The target is 5-carboxymethyl-2-hydroxymuconate isomerase from Streptomycetaceae.

Target sequence: MPHTTVEYSGTLAEALDRPAFGKALHEALVTVAGGRADGCKTRFVRHDDLYIADGSPDRAMVHVEIALLSGRTPEVKRALTEAVLAALRENTAPTPRLEVQFSVDLRDLDRESYARHEEPRTAS

Starting nanobody, numbered sequentially along the chain: QVQLVESGGGLVQAGGSLRLSCAASGRGFSDYSFGWFRQAPGKERDIVAAIFASTNVAYYADSVKGRFTISRDNAKNTVYLQMNSLKPEDTAVYYCNATRIDDETGLQYDSWGQGTQVTVSS

Predicted complex (target, then binder):
Amino acid sequence: MPHTTVEYSGTLAEALDRPAFGKALHEALVTVAGGRADGCKTRFVRHDDLYIADGSPDRAMVHVEIALLSGRTPEVKRALTEAVLAALRENTAPTPRLEVQFSVDLRDLDRESYARHEEPRTAS
Amino acid sequence: QVQLVESGGGLVQAGGSLRLSCAASGRGFSDYSFGWFRQAPGKERDIVAAIFASTNVAYYADSVKGRFTISRDNAKNTVYLQMNSLKPEDTAVYYCNATRIDDETGLQYDSWGQGTQVTVSS
């Protein structure tokens, strides 16, 4: 049930392999954090109107925010953010004309108030 | 799905080394991501290291970085954890985990080994 938002500079649209990163991200969520693959939901959000640091047009960013149900140890959380950061860098082609800032953040979802429901597919 | 058998645990002096093995049987070894986890007495089971199917990138908990190395040998269907410069706080039961997500169905397959004891004496 992890919810992940990947915000990225539009100048990186060709460099960031979103399907490959999504797969690697979900592998990390499952293997490191014990998430369930069928509950992983990742959304990619393109931004074309950005001001980064000094505002230079040579600056770009990718920021990943992972929301997990609470209860993991700080060690697991750190391992997860480091794994996802490496997967992000692995799935972003070099951009020699851009200075790219990559970041991954993790926040807890409140386990006591989180609600979910799934409508299974019934037609083939 | 795979079945996992850990080996290589034991008693070792502080500063020593051990190599844990996780032998996998079954099909599709290269499609699995693997993790080593450990559980010390009175503690929760925590991640130690992981290696991912799609990237083959390895990850380490801060407490083991520079000392432990995870690796996989696809020819032998085996994952290893090389543990160097062992400390008493590394004493735990070590578990191997394998996970795979089927690209066509989205189904998740998880397997755990039975664990192997590592005891580091001071």

All structures and binding outcomes described here are computed predictions, not measurements.

## Trial 1: S33E

S33E, in CDR1, gives a poorer predicted binder than the starting design, which remains the parent sequence. The serine rests against target T31, whereas the glutamate variant cannot be placed with confidence. A long acidic side chain may fit badly so near target E27.

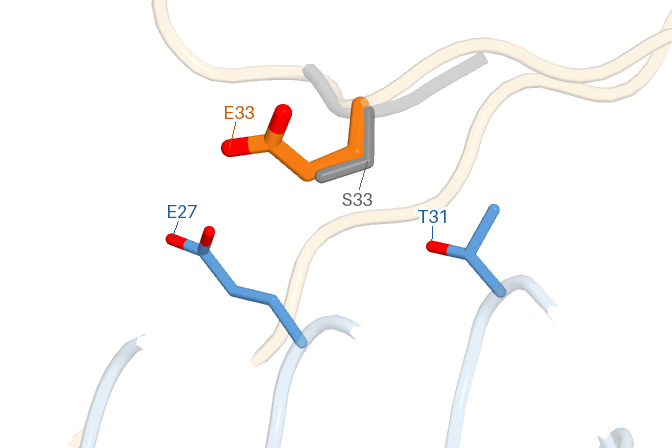
S33E overlaid on the parent pose near target E27 and T31, with the old side chain gray, the new one orange and target residues blue. In every panel, a dashed line is a polar contact in that particular model; some don't hold up in repeat predictions, and the text doesn't count them.

## Trial 2: S33N

S33N is also disfavored by the calculation. No reliable complex emerges to show what becomes of the contact with target T31. Asparagine is neutral, so charge alone is unlikely to explain this position's sensitivity.

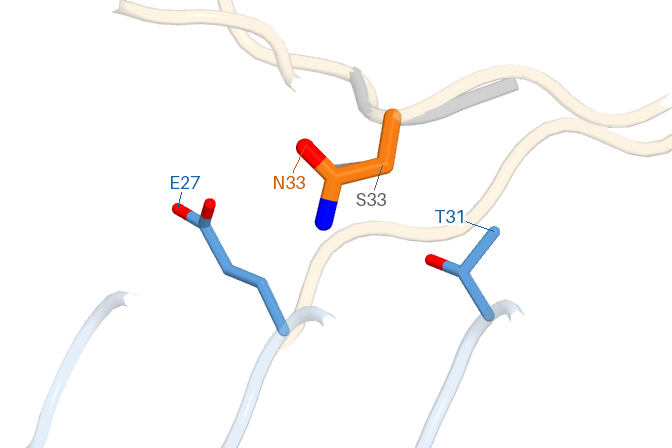
S33N overlaid on the parent pose near target E27 and T31.

## Trial 3: S33G/D103S

S33G/D103S is predicted to destabilize the complex. Glycine removes the side chain that meets target T31, and serine in CDR3 removes the charge that pairs with target K23. The binding mode becomes uncertain, and this trial cannot separate the two losses.

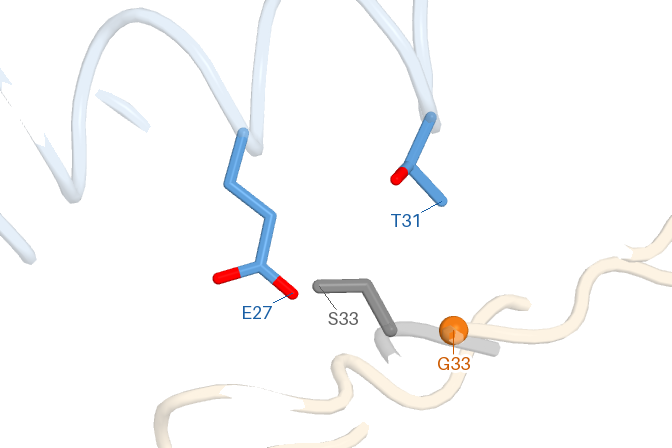
S33G beside target E27 and T31.

## Trial 4: G106I

G106I, in CDR3, is disfavored by the calculation. The glycine has no persistent target contact and the variant has no dependable placement, so contacts do not explain the result. The loop may need glycine's backbone freedom.

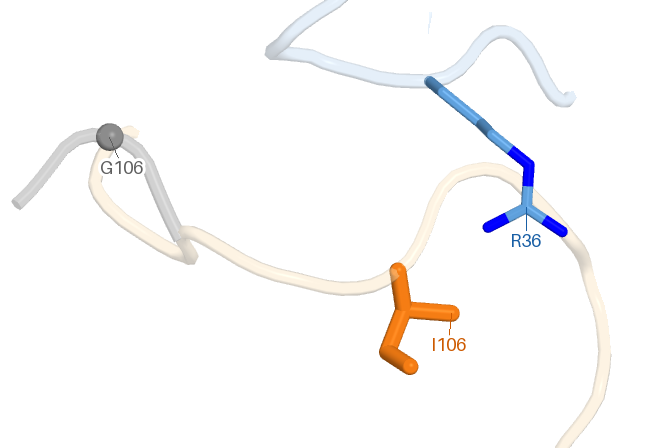
G106I overlaid on the parent pose near target R36.

## Trial 5: Y59M

Y59M, in CDR2, gives a far better predicted binder and becomes the parent sequence. Tyrosine lies against target E82 and A83 and hydrogen-bonds to their backbone. Methionine instead settles among target V32, A79 and A83, and its flexible, nonpolar chain probably suits this hydrophobic patch better than a rigid ring. The binder's framework also engages target E75, through packing by A61 and a hydrogen bond from S63.

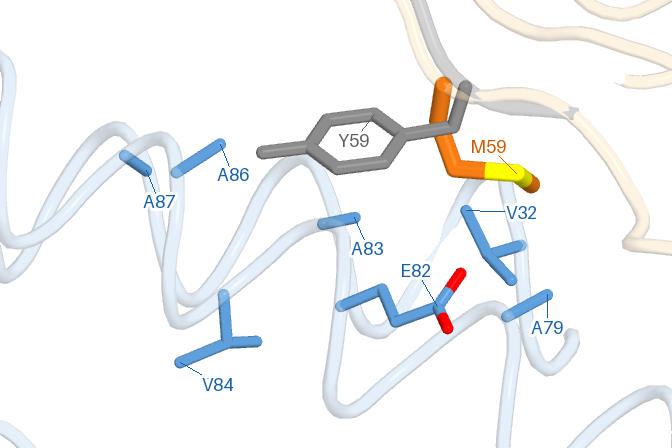
Y59M among target residues including V32, A79, E82 and A83.

## Trial 6: N56R/T99E

N56R/T99E is strongly disfavored by the calculation. In the parent sequence, N56 of CDR2 hydrogen-bonds to target E90, and T99 of CDR3 leans on target V30. The variant finds no convincing orientation. A carboxylate beside valine could be costly, but the arginine may also contribute.

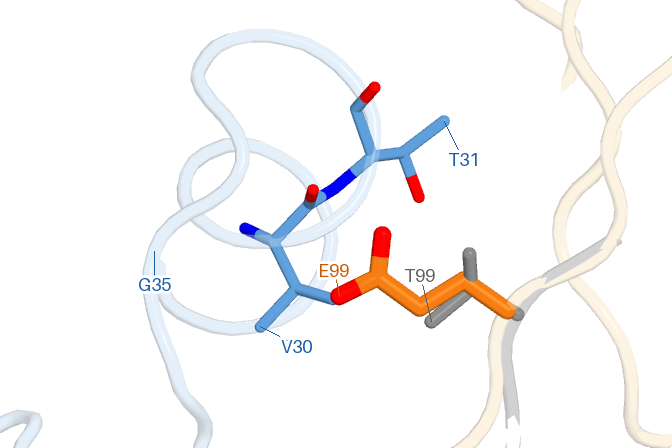
T99E overlaid on the parent pose near target V30, T31 and G35.

## Trial 7: V57L

V57L, in CDR2, is predicted to stabilize the complex greatly and joins Y59M in the parent sequence. Valine reaches only target A86, while the longer leucine also covers target E90. Binder N56 loses its backbone hydrogen bond to that glutamate, but framework D46 gains packing and a hydrogen bond with target T73, and I47 meets target E75. The broader packing plausibly outweighs the lost bond.

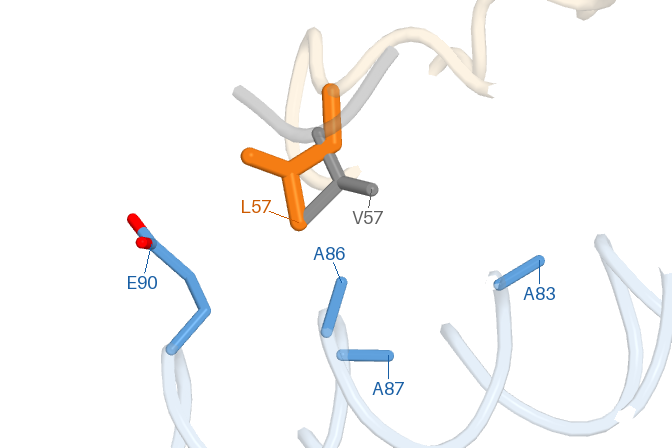
V57L with target A83, A86, A87 and E90.

## Trial 8: S33T/L107K

S33T/L107K yields a much poorer predicted binder. The nanobody shifts, position 33 leaves target T31, and framework D46 and I47 lose their contacts with target T73 and V76, respectively. In CDR3, L107 has no regular partner, and its lysine replacement only grazes target R111. Either substitution could drive the movement.

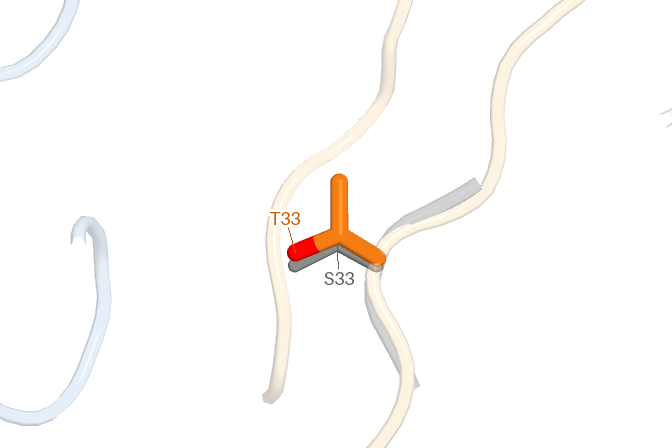
S33T, with the parent binder overlaid on the variant's pose.

## Trial 9: D103S

D103S alone leaves predicted binding about the same and is not retained. The salt bridge to target K23 disappears, as does the contact of binder I47 with target E75. The ion pair seems to add little, as is common when water competes for both charges. This points toward glycine as the liability in trial 3, although the parent sequence differs.

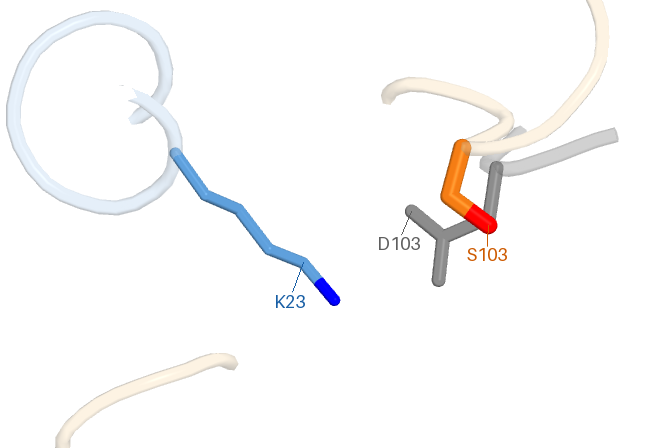
D103S beside target K23.

## Trial 10: S33N

On the current parent sequence, S33N is predicted to destabilize the complex severely. The serine's contact with target T31 again gives way to an unresolved binding mode. The improvements in CDR2 apparently cannot compensate for a larger amide here.

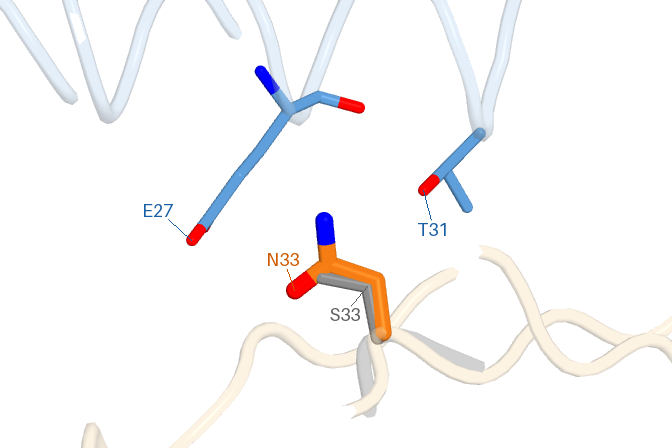
S33N superimposed on the parent pose beside target E27 and T31.

## Trial 11: L57I/I101L

L57I/I101L, which changes only side-chain branching, is strongly disfavored by the calculation. Isoleucine at 57 keeps target A86 but, like valine, misses target E90. Leucine at 101, in CDR3, retains target H26 and A37 and adds E27. Binder D46, I47 and S54 lose packing against target T73, E75 and K23, respectively. A preference for leucine's shape at 57 would agree with trial 7, but neither substitution is isolated.

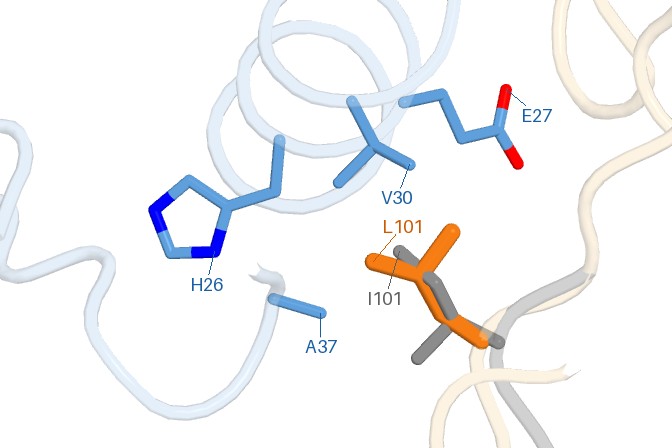
I101L with target H26, E27, V30 and A37.

## Trial 12: D110M

D110M, in CDR3, is neither favored nor disfavored by the calculation, and the parent sequence stands. Aspartate and methionine both merely brush target V30, so the added hydrophobic surface probably goes unused.

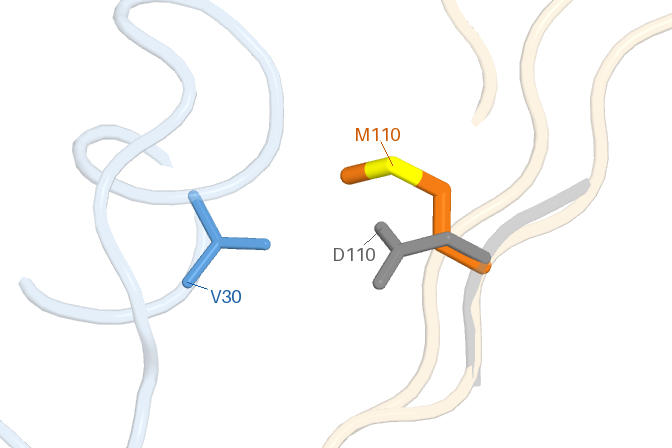
D110M beside target V30.

## Trial 13: D110A

D110A gives a comparable predicted binder and is not carried forward. Alanine gives up the marginal contact with target V30. Tolerance of acidic, long nonpolar and small side chains suggests that position 110 is peripheral.

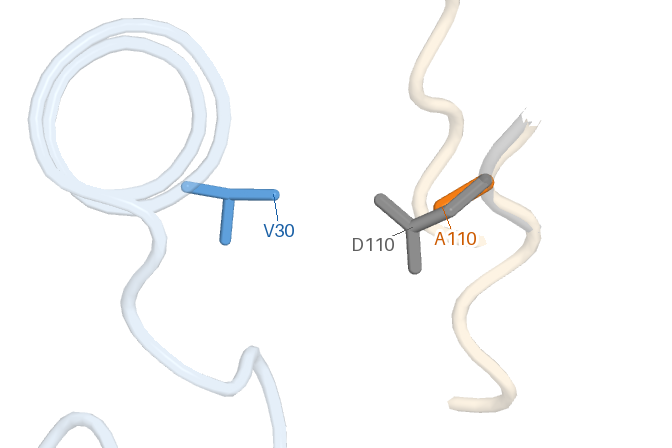
D110A beside target V30.

## Trial 14: T55F

With T55F in CDR2, the nanobody is a poorer predicted binder. Threonine sits against target E90, whereas phenylalanine reaches target A24 and A87. Binder N56 regains its backbone hydrogen bond to target E90, but L57 loses its packing there. This reverses the exchange in trial 7, suggesting that packing against this glutamate matters more than that bond.

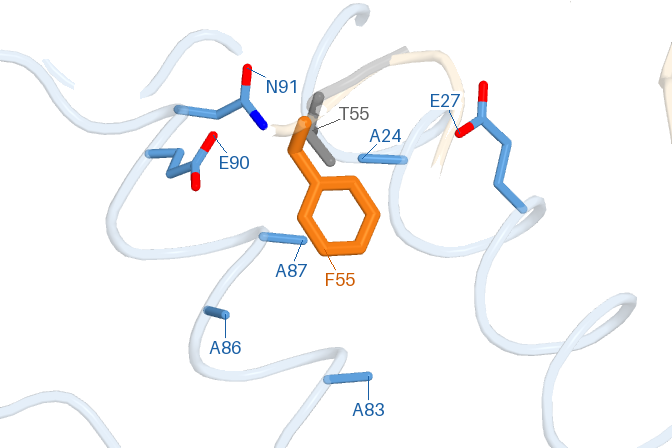
T55F among target residues including A24, A87 and E90.

## Trial 15: M59Y/Q108V

M59Y/Q108V is predicted to destabilize the complex markedly. It removes the methionine that fits among target V32, A79 and A83, along with a CDR3 glutamine that contacts target V30, R36 and A37 and hydrogen-bonds to the A37 backbone. No trustworthy arrangement results. Trial 5 suggests that the reversion is costly. Valine's side chain cannot hydrogen-bond, but its share of the loss is unknown.

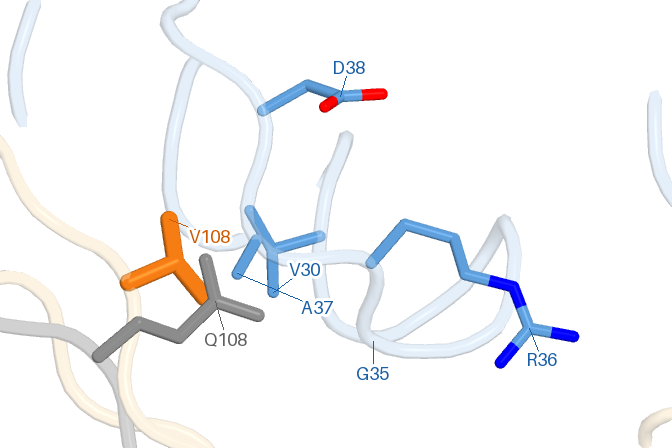
Q108V with target V30, G35, R36, A37 and D38.

## Trial 16: T99I

T99I is disfavored by the calculation. Isoleucine preserves the contact with target V30 but loses the hydrogen bond to target T31, and framework D46 separates from target T73. Threonine's compact size and hydroxyl probably suit this partly polar spot better.

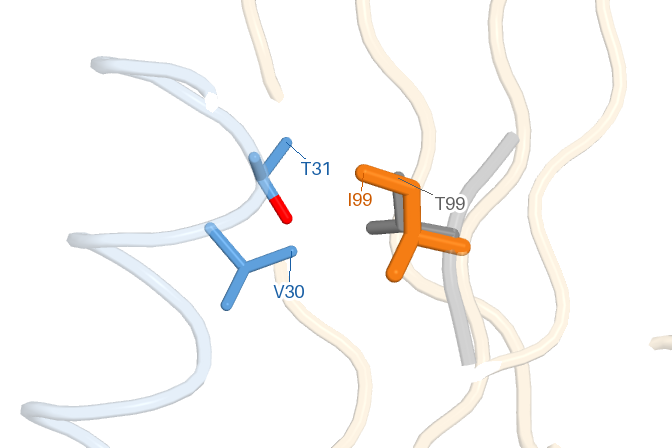
T99I beside target V30 and T31.

## Trial 17: S33T/A58P

S33T/A58P gives a better predicted binder, and both substitutions are kept. Threonine maintains the contact with target T31, while position 58 in CDR2 has no lasting target contact before or after. Binder I47 now meets target T31, and D62 gains a backbone hydrogen bond with target E75. Binder D46 loses target T73 but also escapes the like charge of target E75. Proline may stiffen the backbone between L57 and M59, although neither substitution can be credited alone. The contrast with trial 8 shows that T33 can be accommodated in some contexts.

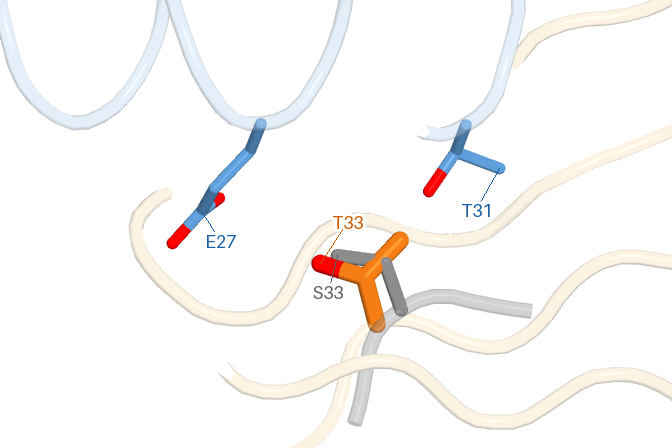
S33T beside target E27 and T31.

## What the target asks of a binder

The best design carries S33T/V57L/A58P/Y59M and is a far better predicted binder than the start, with a confidently modelled interface.

Final sequence: QVQLVESGGGLVQAGGSLRLSCAASGRGFSDYTFGWFRQAPGKERDIVAAIFASTNLPMYADSVKGRFTISRDNAKNTVYLQMNSLKPEDTAVYYCNATRIDDETGLQYDSWGQGTQVTVSS

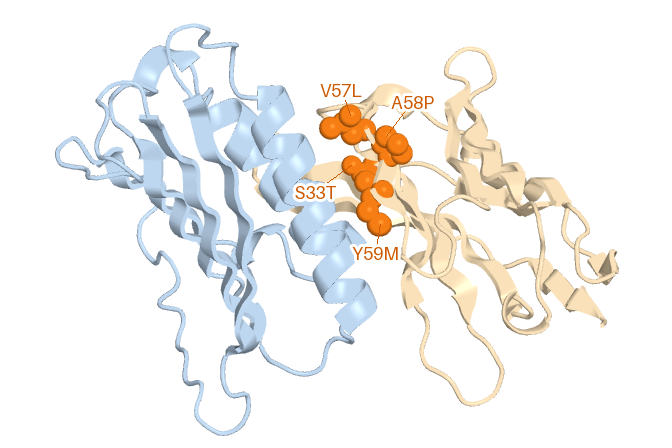
The final complex, with the target pale blue, the binder pale orange and side chains that differ from the start as orange spheres.

The predictions favor nonpolar CDR2 side chains shaped to the target's helices. The clearest gains come from methionine at 59, against target V32, A79 and A83, and leucine at 57, across target A86 and E90. Position 33 appears to need a small hydroxyl-bearing residue beside target T31, either serine or, together with P58, threonine. At 99, the calculation prefers threonine to isoleucine.

Other modelled contacts are not tested individually. Binder F52 lies against target E27, A28, V32 and A83, while A53 and S54 hydrogen-bond to target E27. Binder I101 and Q108 meet target A37. In the framework, residues 61 to 63 engage target E75, and D62 and K65 form salt bridges with target R78 and E82, respectively.

The predictions disfavor glutamate or asparagine at 33, phenylalanine at 55 and isoleucine in place of G106, as well as the pairs S33G/D103S, N56R/T99E, S33T/L107K, L57I/I101L and M59Y/Q108V. They are largely indifferent to the salt bridge at 103 and to the side chains tried at 110.